The starting design is a helical minibinder of 63 residues, and the modelling finds no reliable way to seat it on its target, a hemerythrin-like domain-containing protein from Alphaproteobacteria. All structures and binding changes described here are computed, and none is confirmed by experiment.

Target sequence: MKAIDIIRDEHRALAAVLRAMEFTVAGVRAGRFAPDFRLFAMLVDYIVRVPEESHHPKEDEVLFPLVRAACPEVEPILDELEAQHQAGEAHIQELGMALIHWQAVGDPGFARFAAVVGRYLSFEWAHIELEESRLLPLLEARLAPAARAAVDAAFAANADPWRGRDGEFDALFSAIVAATPAPMGLGGPAGRG

Starting design: DYLELFREFLKLAREDKLDPFEFQKIYFYLVSTITDEDIEKIKEEFDEFDPEEKKFLRILLNI

Predicted starting complex, target first:
Amino acid sequence: MKAIDIIRDEHRALAAVLRAMEFTVAGVRAGRFAPDFRLFAMLVDYIVRVPEESHHPKEDEVLFPLVRAACPEVEPILDELEAQHQAGEAHIQELGMALIHWQAVGDPGFARFAAVVGRYLSFEWAHIELEESRLLPLLEARLAPAARAAVDAAFAANADPWRGRDGEFDALFSAIVAATPAPMGLGGPAGRG
Amino acid sequence: DYLELFREFLKLAREDKLDPFEFQKIYFYLVSTITDEDIEKIKEEFDEFDPEEKKFLRILLNI
Repeated sequence: MKAIDIIRDEHRALAAVLRAMEFTVAGVRAGRFAPDFRLFAMLVDYIVRVPEESHHPKEDEVLFPLVRAACPEVEPILDELEAQHQAGEAHIQELGMALIHWQAVGDPGFARFAAVVGRYLSFEWAHIELEESRLLPLLEARLAPAARAAVDAAFAANADPWRGRDGEFDALFSAIVAATPAPMGLGGPAGRG
Repeated sequence: DYLELFREFLKLAREDKLDPFEFQKIYFYLVSTITDEDIEKIKEEFDEFDPEEKKFLRILLNI
């Protein structure tokens, strides 16, 4: 299914950003490099906007309604995923405020930011795991051919409305990779005071 | 012009026209899209910013 390939591609991109966030926080904690607040802002911007503006709309508005109708056995999984989408809003708000606070107060703010990142990463990894290990394999195994075609047709019908926004997020992803220190990204060491 | 967008954001924030979630989304969008050319322009015009804008820019842009 082309729709599932799109969802998996978005999970891979988000997972890469989550790894870059984890790597960057760990590097600052260990003193391997100084905080790069522009990089952290790009990481948080991606994490705050991509789920809400790109990824979850494809799921909540198109994929989930169609597969819920066609495959009633996925309903408990979809209920949990939708609840996690709503719960994620509070995590995202806390993450954004923790970064702003760290920038405002300096070094004393790092420990709170790192703790908030840790909680968000645990939440988001569990969310991606539920989709990748439970939902998507079940759809591939159980969704009837007519329902698969209907989902793919619905994704194709929405491709133009999504393309501009997805293109913006692809550019942000590339900027994150360019700015993240090696080996996680392509960036050099932060040598500024 | 990036600077015009940035000043408009600050104006809306001061006028309390952005809820906290809107503020964060726009703030992080502006910071994540700033170019090296924009940073140099801000540095050239730095003295024209008001004291609160200057404090914010020093922290955010490490200048």

Substitutions are always in the binder. Each mutant is compared with the template, meaning the best design so far.

## Mutant 1

Q: Gln24, on helix 2, has no assignable partners yet. Is Gln24→Met an improvement or a regression?

A: A predicted improvement, and it becomes the template. Met24 rests against the target's Val48, Ile92, Gln93 and Gly96, a largely nonpolar patch that probably suits methionine better than a polar amide.

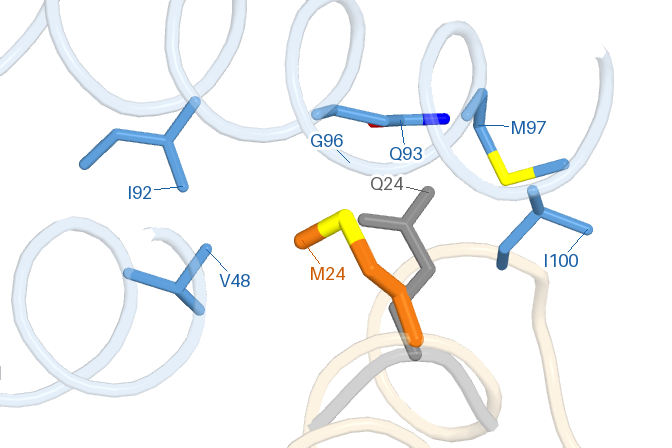
Gln24→Met, with the old side chain gray, the new one orange, and target residues including Val48, Ile92 and Gly96 blue. Here and below, any dashes link polar atoms that lie close in one sampled model; the description keeps to bonds found in a majority of the models.

## Mutant 2

Q: Loop residue Asn62 makes no lasting contact with the target. Should I worry about Asn62→Gln?

A: No, predicted binding is about the same, and the template stays. Gln62 only grazes the target's Phe37 and Gln103, probably too lightly to matter.

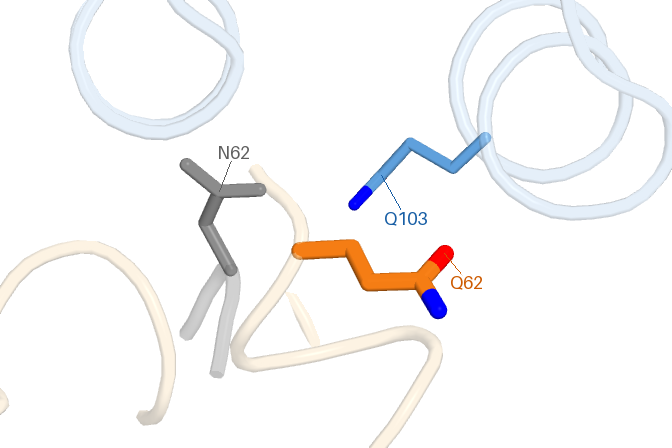
Asn62→Gln beside target Gln103.

## Mutant 3

Q: Lys25, on helix 2, lies against target Val48 and forms salt bridges with Glu52 and Glu53. How does Lys25→Asn fare?

A: Far worse in the prediction, with no dependable placement. Short, neutral asparagine presumably cannot replace contacts that this template relies on.

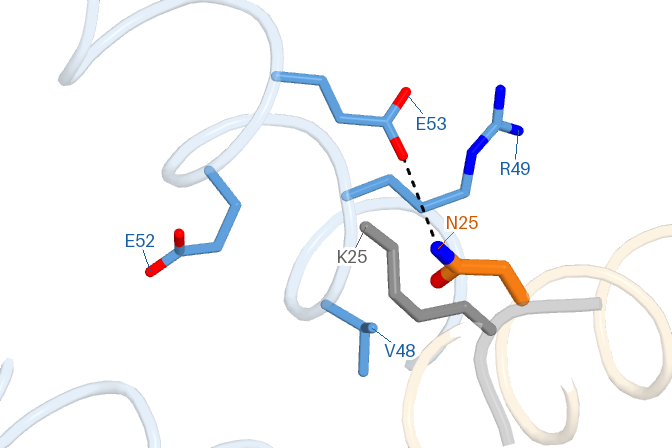
Lys25→Asn near target Val48, Glu52 and Glu53.

## Mutant 4

Q: On helix 2, Pro20 brushes target Gln93 and Met24 covers the nonpolar patch. Is binding gained or reduced with Pro20→Leu/Met24→His?

A: Reduced, the model predicts, and the binder's position becomes uncertain. Polar histidine may suit the patch poorly, but neither substitution is tested alone.

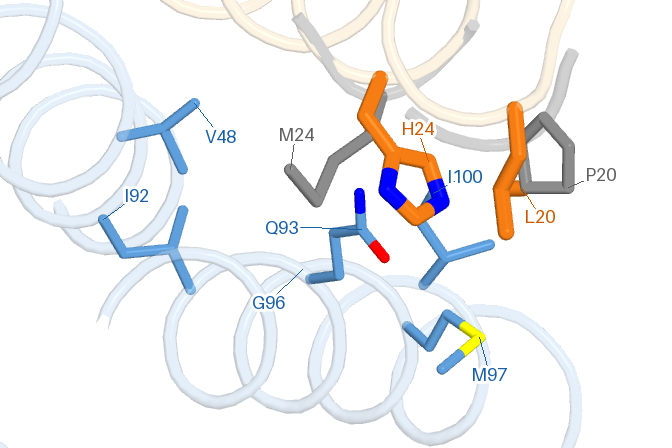
Pro20→Leu/Met24→His near target Val48, Ile92 and Gln93.

## Mutant 5

Q: Tyr27, on helix 2, contacts target Ile100 and hydrogen-bonds to Gln103, while the binder's Ile39, on helix 3, skims target Arg38. Is Tyr27→Arg/Ile39→Ala a step forward or back?

A: A large predicted step back, with no settled binding arrangement. Losing the aromatic ring is a plausible cause, though Ala39 may contribute.

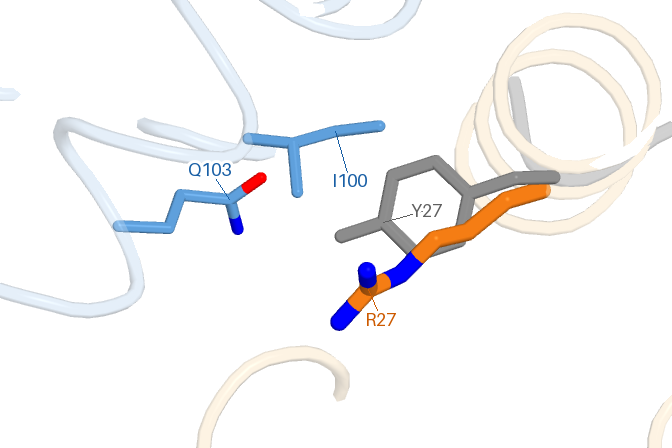
Tyr27→Arg laid onto the earlier design's pose, beside target Ile100 and Gln103.

## Mutant 6

Q: Met24 occupies the nonpolar patch, loop residue Ile34 has a backbone hydrogen bond with target Arg38, and Leu60, on helix 4, grazes target Gln103. Is Met24→Ile/Ile34→Glu/Leu60→Lys cause for concern?

A: Yes, binding is predicted to worsen greatly, and no trustworthy complex emerges. Branched isoleucine may fit the patch badly, or the new charges may interfere.

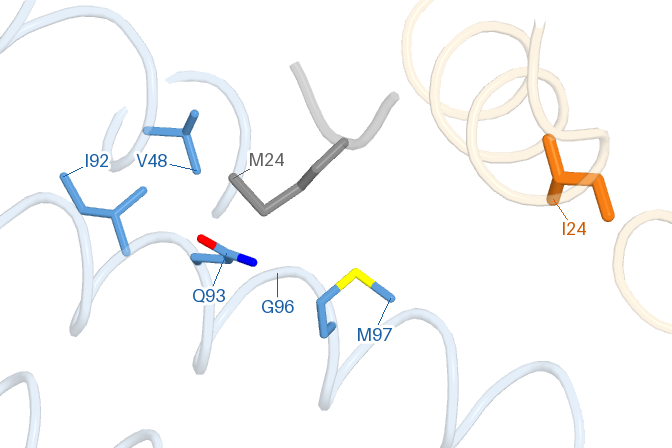
Met24→Ile laid onto the earlier design's pose, near target Val48, Ile92 and Gly96.

## Mutant 7

Q: Lys25 still contacts target Val48, Glu52 and Glu53. How does Lys25→Ala compare with the template?

A: It is predicted to fare much worse and cannot be placed reliably. Like asparagine, alanine lacks lysine's reach and charge, which seem to matter in this template.

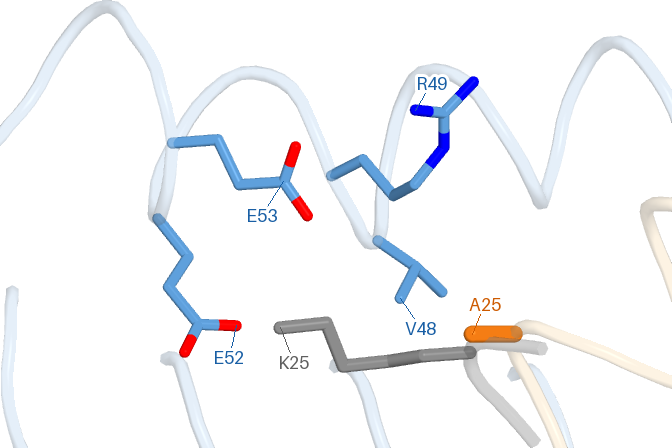
Lys25→Ala near target Val48, Glu52 and Glu53.

## Mutant 8

Q: Met24 sits on its patch, and Phe28, a turn along helix 2, touches target Ala41, Val44, Asp45, Gly96, Leu99 and Ile100. Does Met24→Phe/Phe28→Ile gain or lose binding?

A: Neither; predicted binding is about level, so the template stays. Phe24 adds target Met97, Ile28 gives up target Gly96 and Ile100, and the binder gains contacts with target Arg38 and Ala41. Opposing effects could be cancelling.

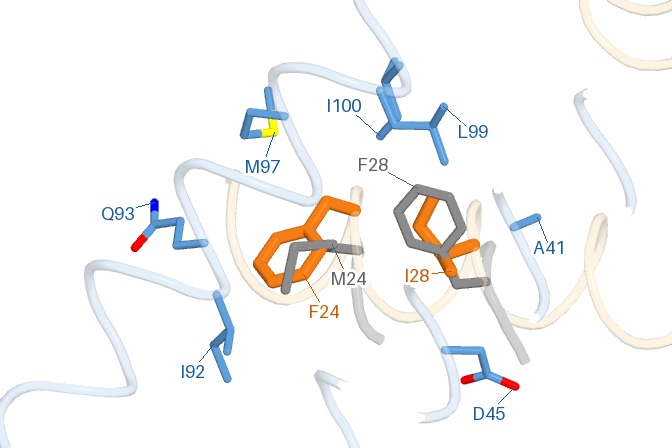
Met24→Phe/Phe28→Ile among target Ala41, Asp45, Ile92, Met97 and Leu99.

## Mutant 9

Q: Phe21, on helix 2, meets target Glu89, Met24 holds the patch, and Leu60 brushes target Gln103. Is Phe21→Leu/Met24→Ala/Leu60→Ile an improvement or a regression?

A: A predicted regression, with no convincing placement. Alanine probably leaves the patch underfilled, although the other substitutions may share responsibility.

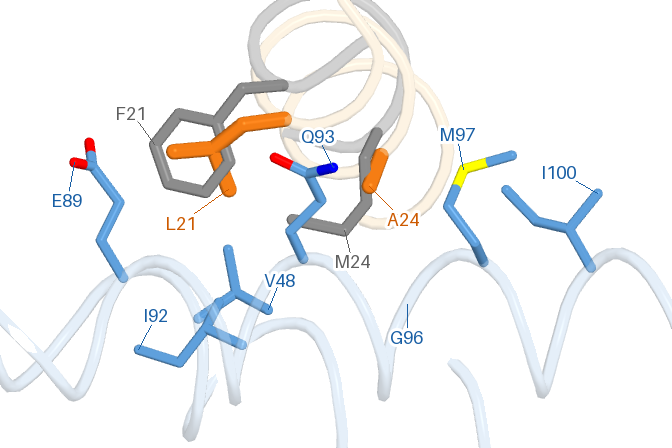
Phe21→Leu/Met24→Ala near target Val48, Glu89 and Ile92.

## Mutant 10

Q: Lys25 pairs with both target Glu52 and Glu53. Should I worry about Lys25→Arg?

A: Yes, binding is predicted to worsen. Arg25 keeps target Val48 and Glu53 but loses the Glu52 bridge. Its retained charge and length may explain why it costs less than asparagine or alanine.

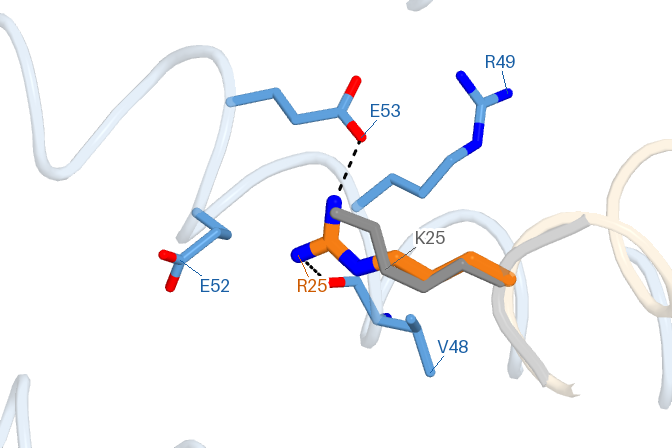
Lys25→Arg near target Val48, Glu52 and Glu53.

## Mutant 11

Q: Phe28 spans from target Ala41, Val44 and Asp45 across to Gly96, Leu99 and Ile100. How does Phe28→Ile fare alone?

A: Far better in the prediction, and it becomes the template. Ile28 keeps all those partners except Gly96 and Ile100. Met24 trades target Gln93 for Met97 and Ile100, Ser32 reaches target Ala41, and Lys25 loses target Glu53. The smaller side chain probably lets helix 2 settle more snugly. By comparison, Phe24 appears to cancel this benefit in mutant 8.

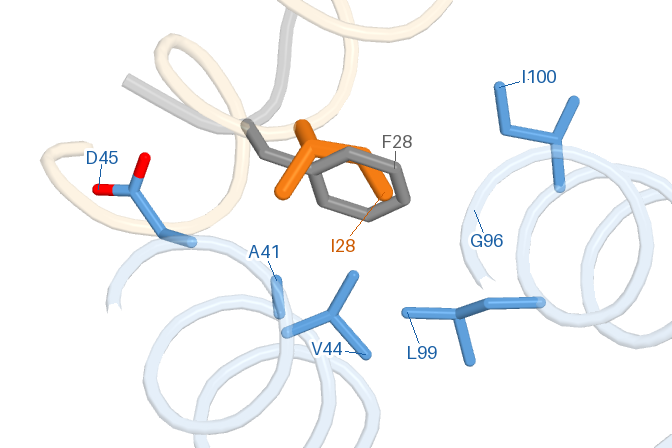
Phe28→Ile among target Ala41, Val44, Asp45 and Leu99.

## Mutant 12

Q: Tyr27 leans on target Ile100 and hydrogen-bonds to Gln103. Is binding gained or reduced with Tyr27→Met?

A: Reduced, by prediction. Met27 still meets target Ile100, but the hydrogen bond disappears, a likely cost of removing the hydroxyl. The binder's Phe23 also loses contact with Ile100, while its Ile28 gains it.

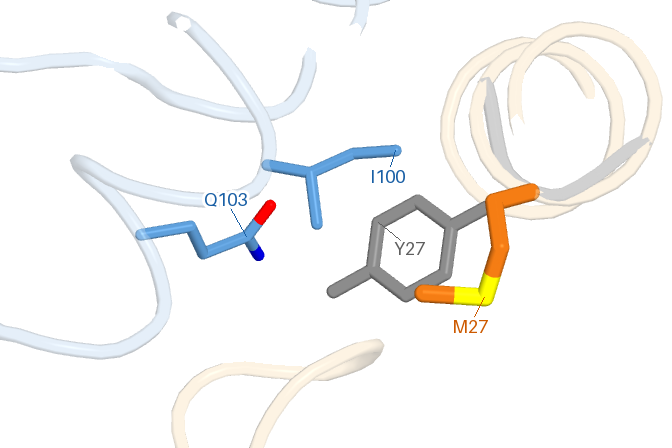
Tyr27→Met beside target Ile100 and Gln103.

## Mutant 13

Q: Phe21 now contacts target Glu89, Ile92 and Gln93, and Leu60 skims target Gln103. Is Phe21→Lys/Leu60→Gln an advance or a setback?

A: Neither; it is modelled on par and is not kept. Lys21 forms salt bridges with target Glu52 and Glu89, and Gln60 makes a backbone hydrogen bond with target Gln103. These may simply offset the lost aromatic packing.

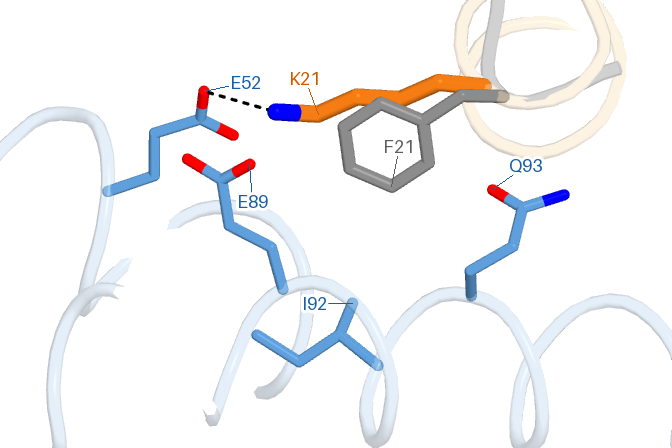
Phe21→Lys near target Glu52, Glu89, Ile92 and Gln93.

## Mutant 14

Q: Ile59, on helix 4, rests on target Gln103 and Ala104. Might Ile59→Leu damage binding?

A: No, it is predicted to leave binding much as it is, and the template stays. The similarly sized leucine keeps both partners, and an added backbone hydrogen bond with Gln103 brings no evident benefit.

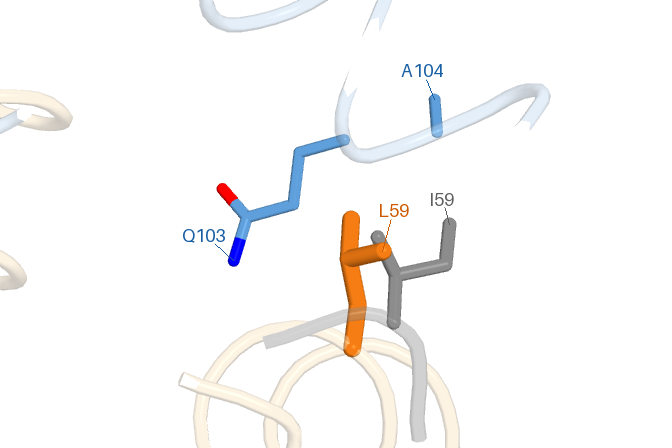
Ile59→Leu beside target Gln103 and Ala104.

## Mutant 15

Q: Lys25 now contacts target Val48 and Glu52, Tyr29 on helix 2 lies against target Arg49, and Leu60 grazes target Gln103. How does Lys25→Glu/Tyr29→Phe/Leu60→Val fare?

A: About equally in the model, so it is not kept. Glu25 sits near the like-charged target Glu53, Phe29 retains Arg49, and Val60 gains a backbone hydrogen bond with Gln103. The contacts do not explain why charge reversal is tolerated; perhaps the Ile28 template depends less on Lys25.

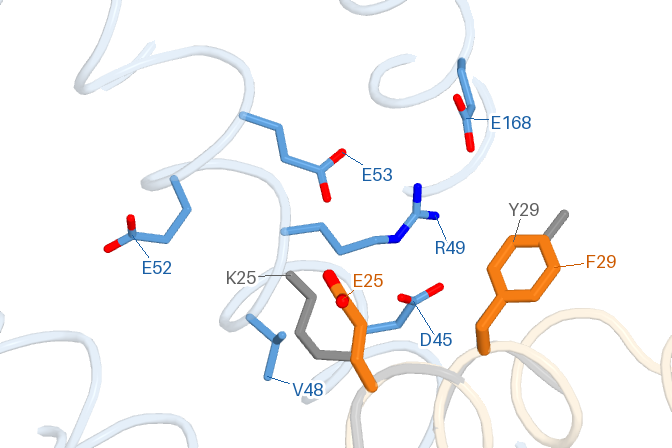
Lys25→Glu/Tyr29→Phe near target Val48, Arg49, Glu52 and Glu53.

## Mutant 16

Q: Pro20 lightly touches target Gln93 and Met97, and Ile34 holds target Arg38 through packing and a backbone hydrogen bond. Does binding rise or fall with Pro20→Glu/Ile34→Val?

A: It is predicted to rise, and both substitutions enter the template. Glu20 hydrogen-bonds to Gln93 and lies against Met97, Val34 preserves the Arg38 contacts, and Lys25 regains target Glu53. Glu20 seems the likelier contributor, but its effect is not isolated.

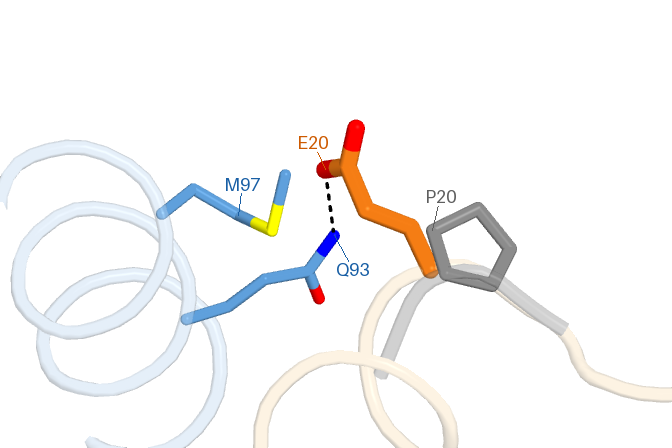
Pro20→Glu beside target Gln93 and Met97.

## Mutant 17

Q: Tyr29 touches target Arg49, Leu60 has a backbone hydrogen bond with target Gln103, and Asn62 lacks a steady partner. Is Tyr29→Lys/Leu60→Met/Asn62→Gln an improvement or a regression?

A: A predicted improvement, and all three are kept. Lys29 stays against Arg49 despite their like charges and forms a salt bridge with target Glu168. Met60 keeps the backbone bond, Gln62 meets target Phe37, and Lys25 loses target Glu53. The new bridge may help, but the credit cannot be divided; Gln62 alone was neutral on an earlier template.

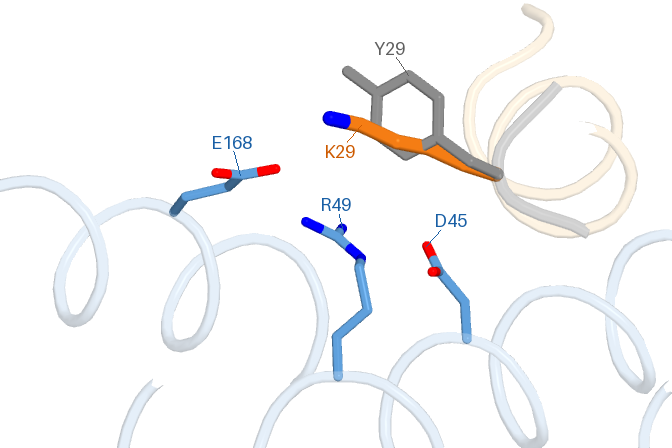
Tyr29→Lys near target Asp45, Arg49 and Glu168.

## The best design and what the target wants

Mutant 17 is the best design overall and is predicted to bind far better than the start. It carries Pro20→Glu/Gln24→Met/Phe28→Ile/Tyr29→Lys/Ile34→Val/Leu60→Met/Asn62→Gln.

Final design: DYLELFREFLKLAREDKLDEFEFMKIYIKLVSTVTDEDIEKIKEEFDEFDPEEKKFLRIMLQI

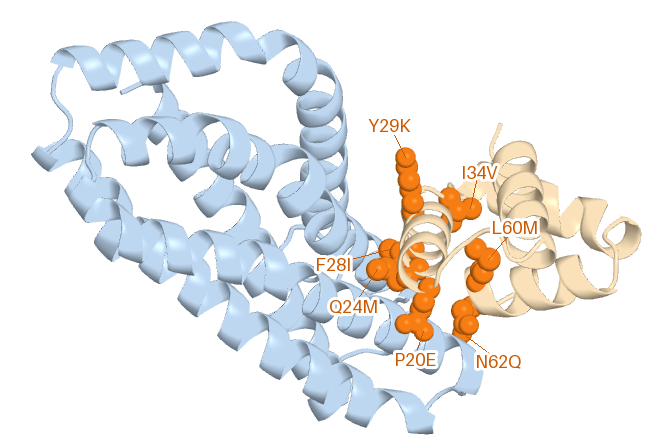
The final complex, with the target pale blue, the binder pale orange and side chains that differ from the start as orange spheres.

The predictions favor an interface carried by binder helix 2. Its core is a flexible, nonpolar methionine at 24 against target Val48, Ile92, Gly96, Met97 and Ile100, and a compact isoleucine at 28 against target Ala41, Val44, Asp45 and Leu99. Tyrosine at 27 supplies packing on target Ile100 and a hydrogen bond to Gln103.

At the edges, the predictions favor combinations that include Glu20 facing target Gln93 and Lys29 reaching target Glu168. Binder Ser32 hydrogen-bonds to target Asp45, while binder Val31, Val34, Asp36 and Ile39 gather around target Arg38. Binder positions 59, 60 and 62 appear more tolerant.

They argue against phenylalanine at 24 or 28 and against replacing Tyr27. Small, polar or branched residues at 24 also look unfavorable, though mostly in combined mutants. Lysine is the safest choice at 25, especially before the nonpolar core fits well.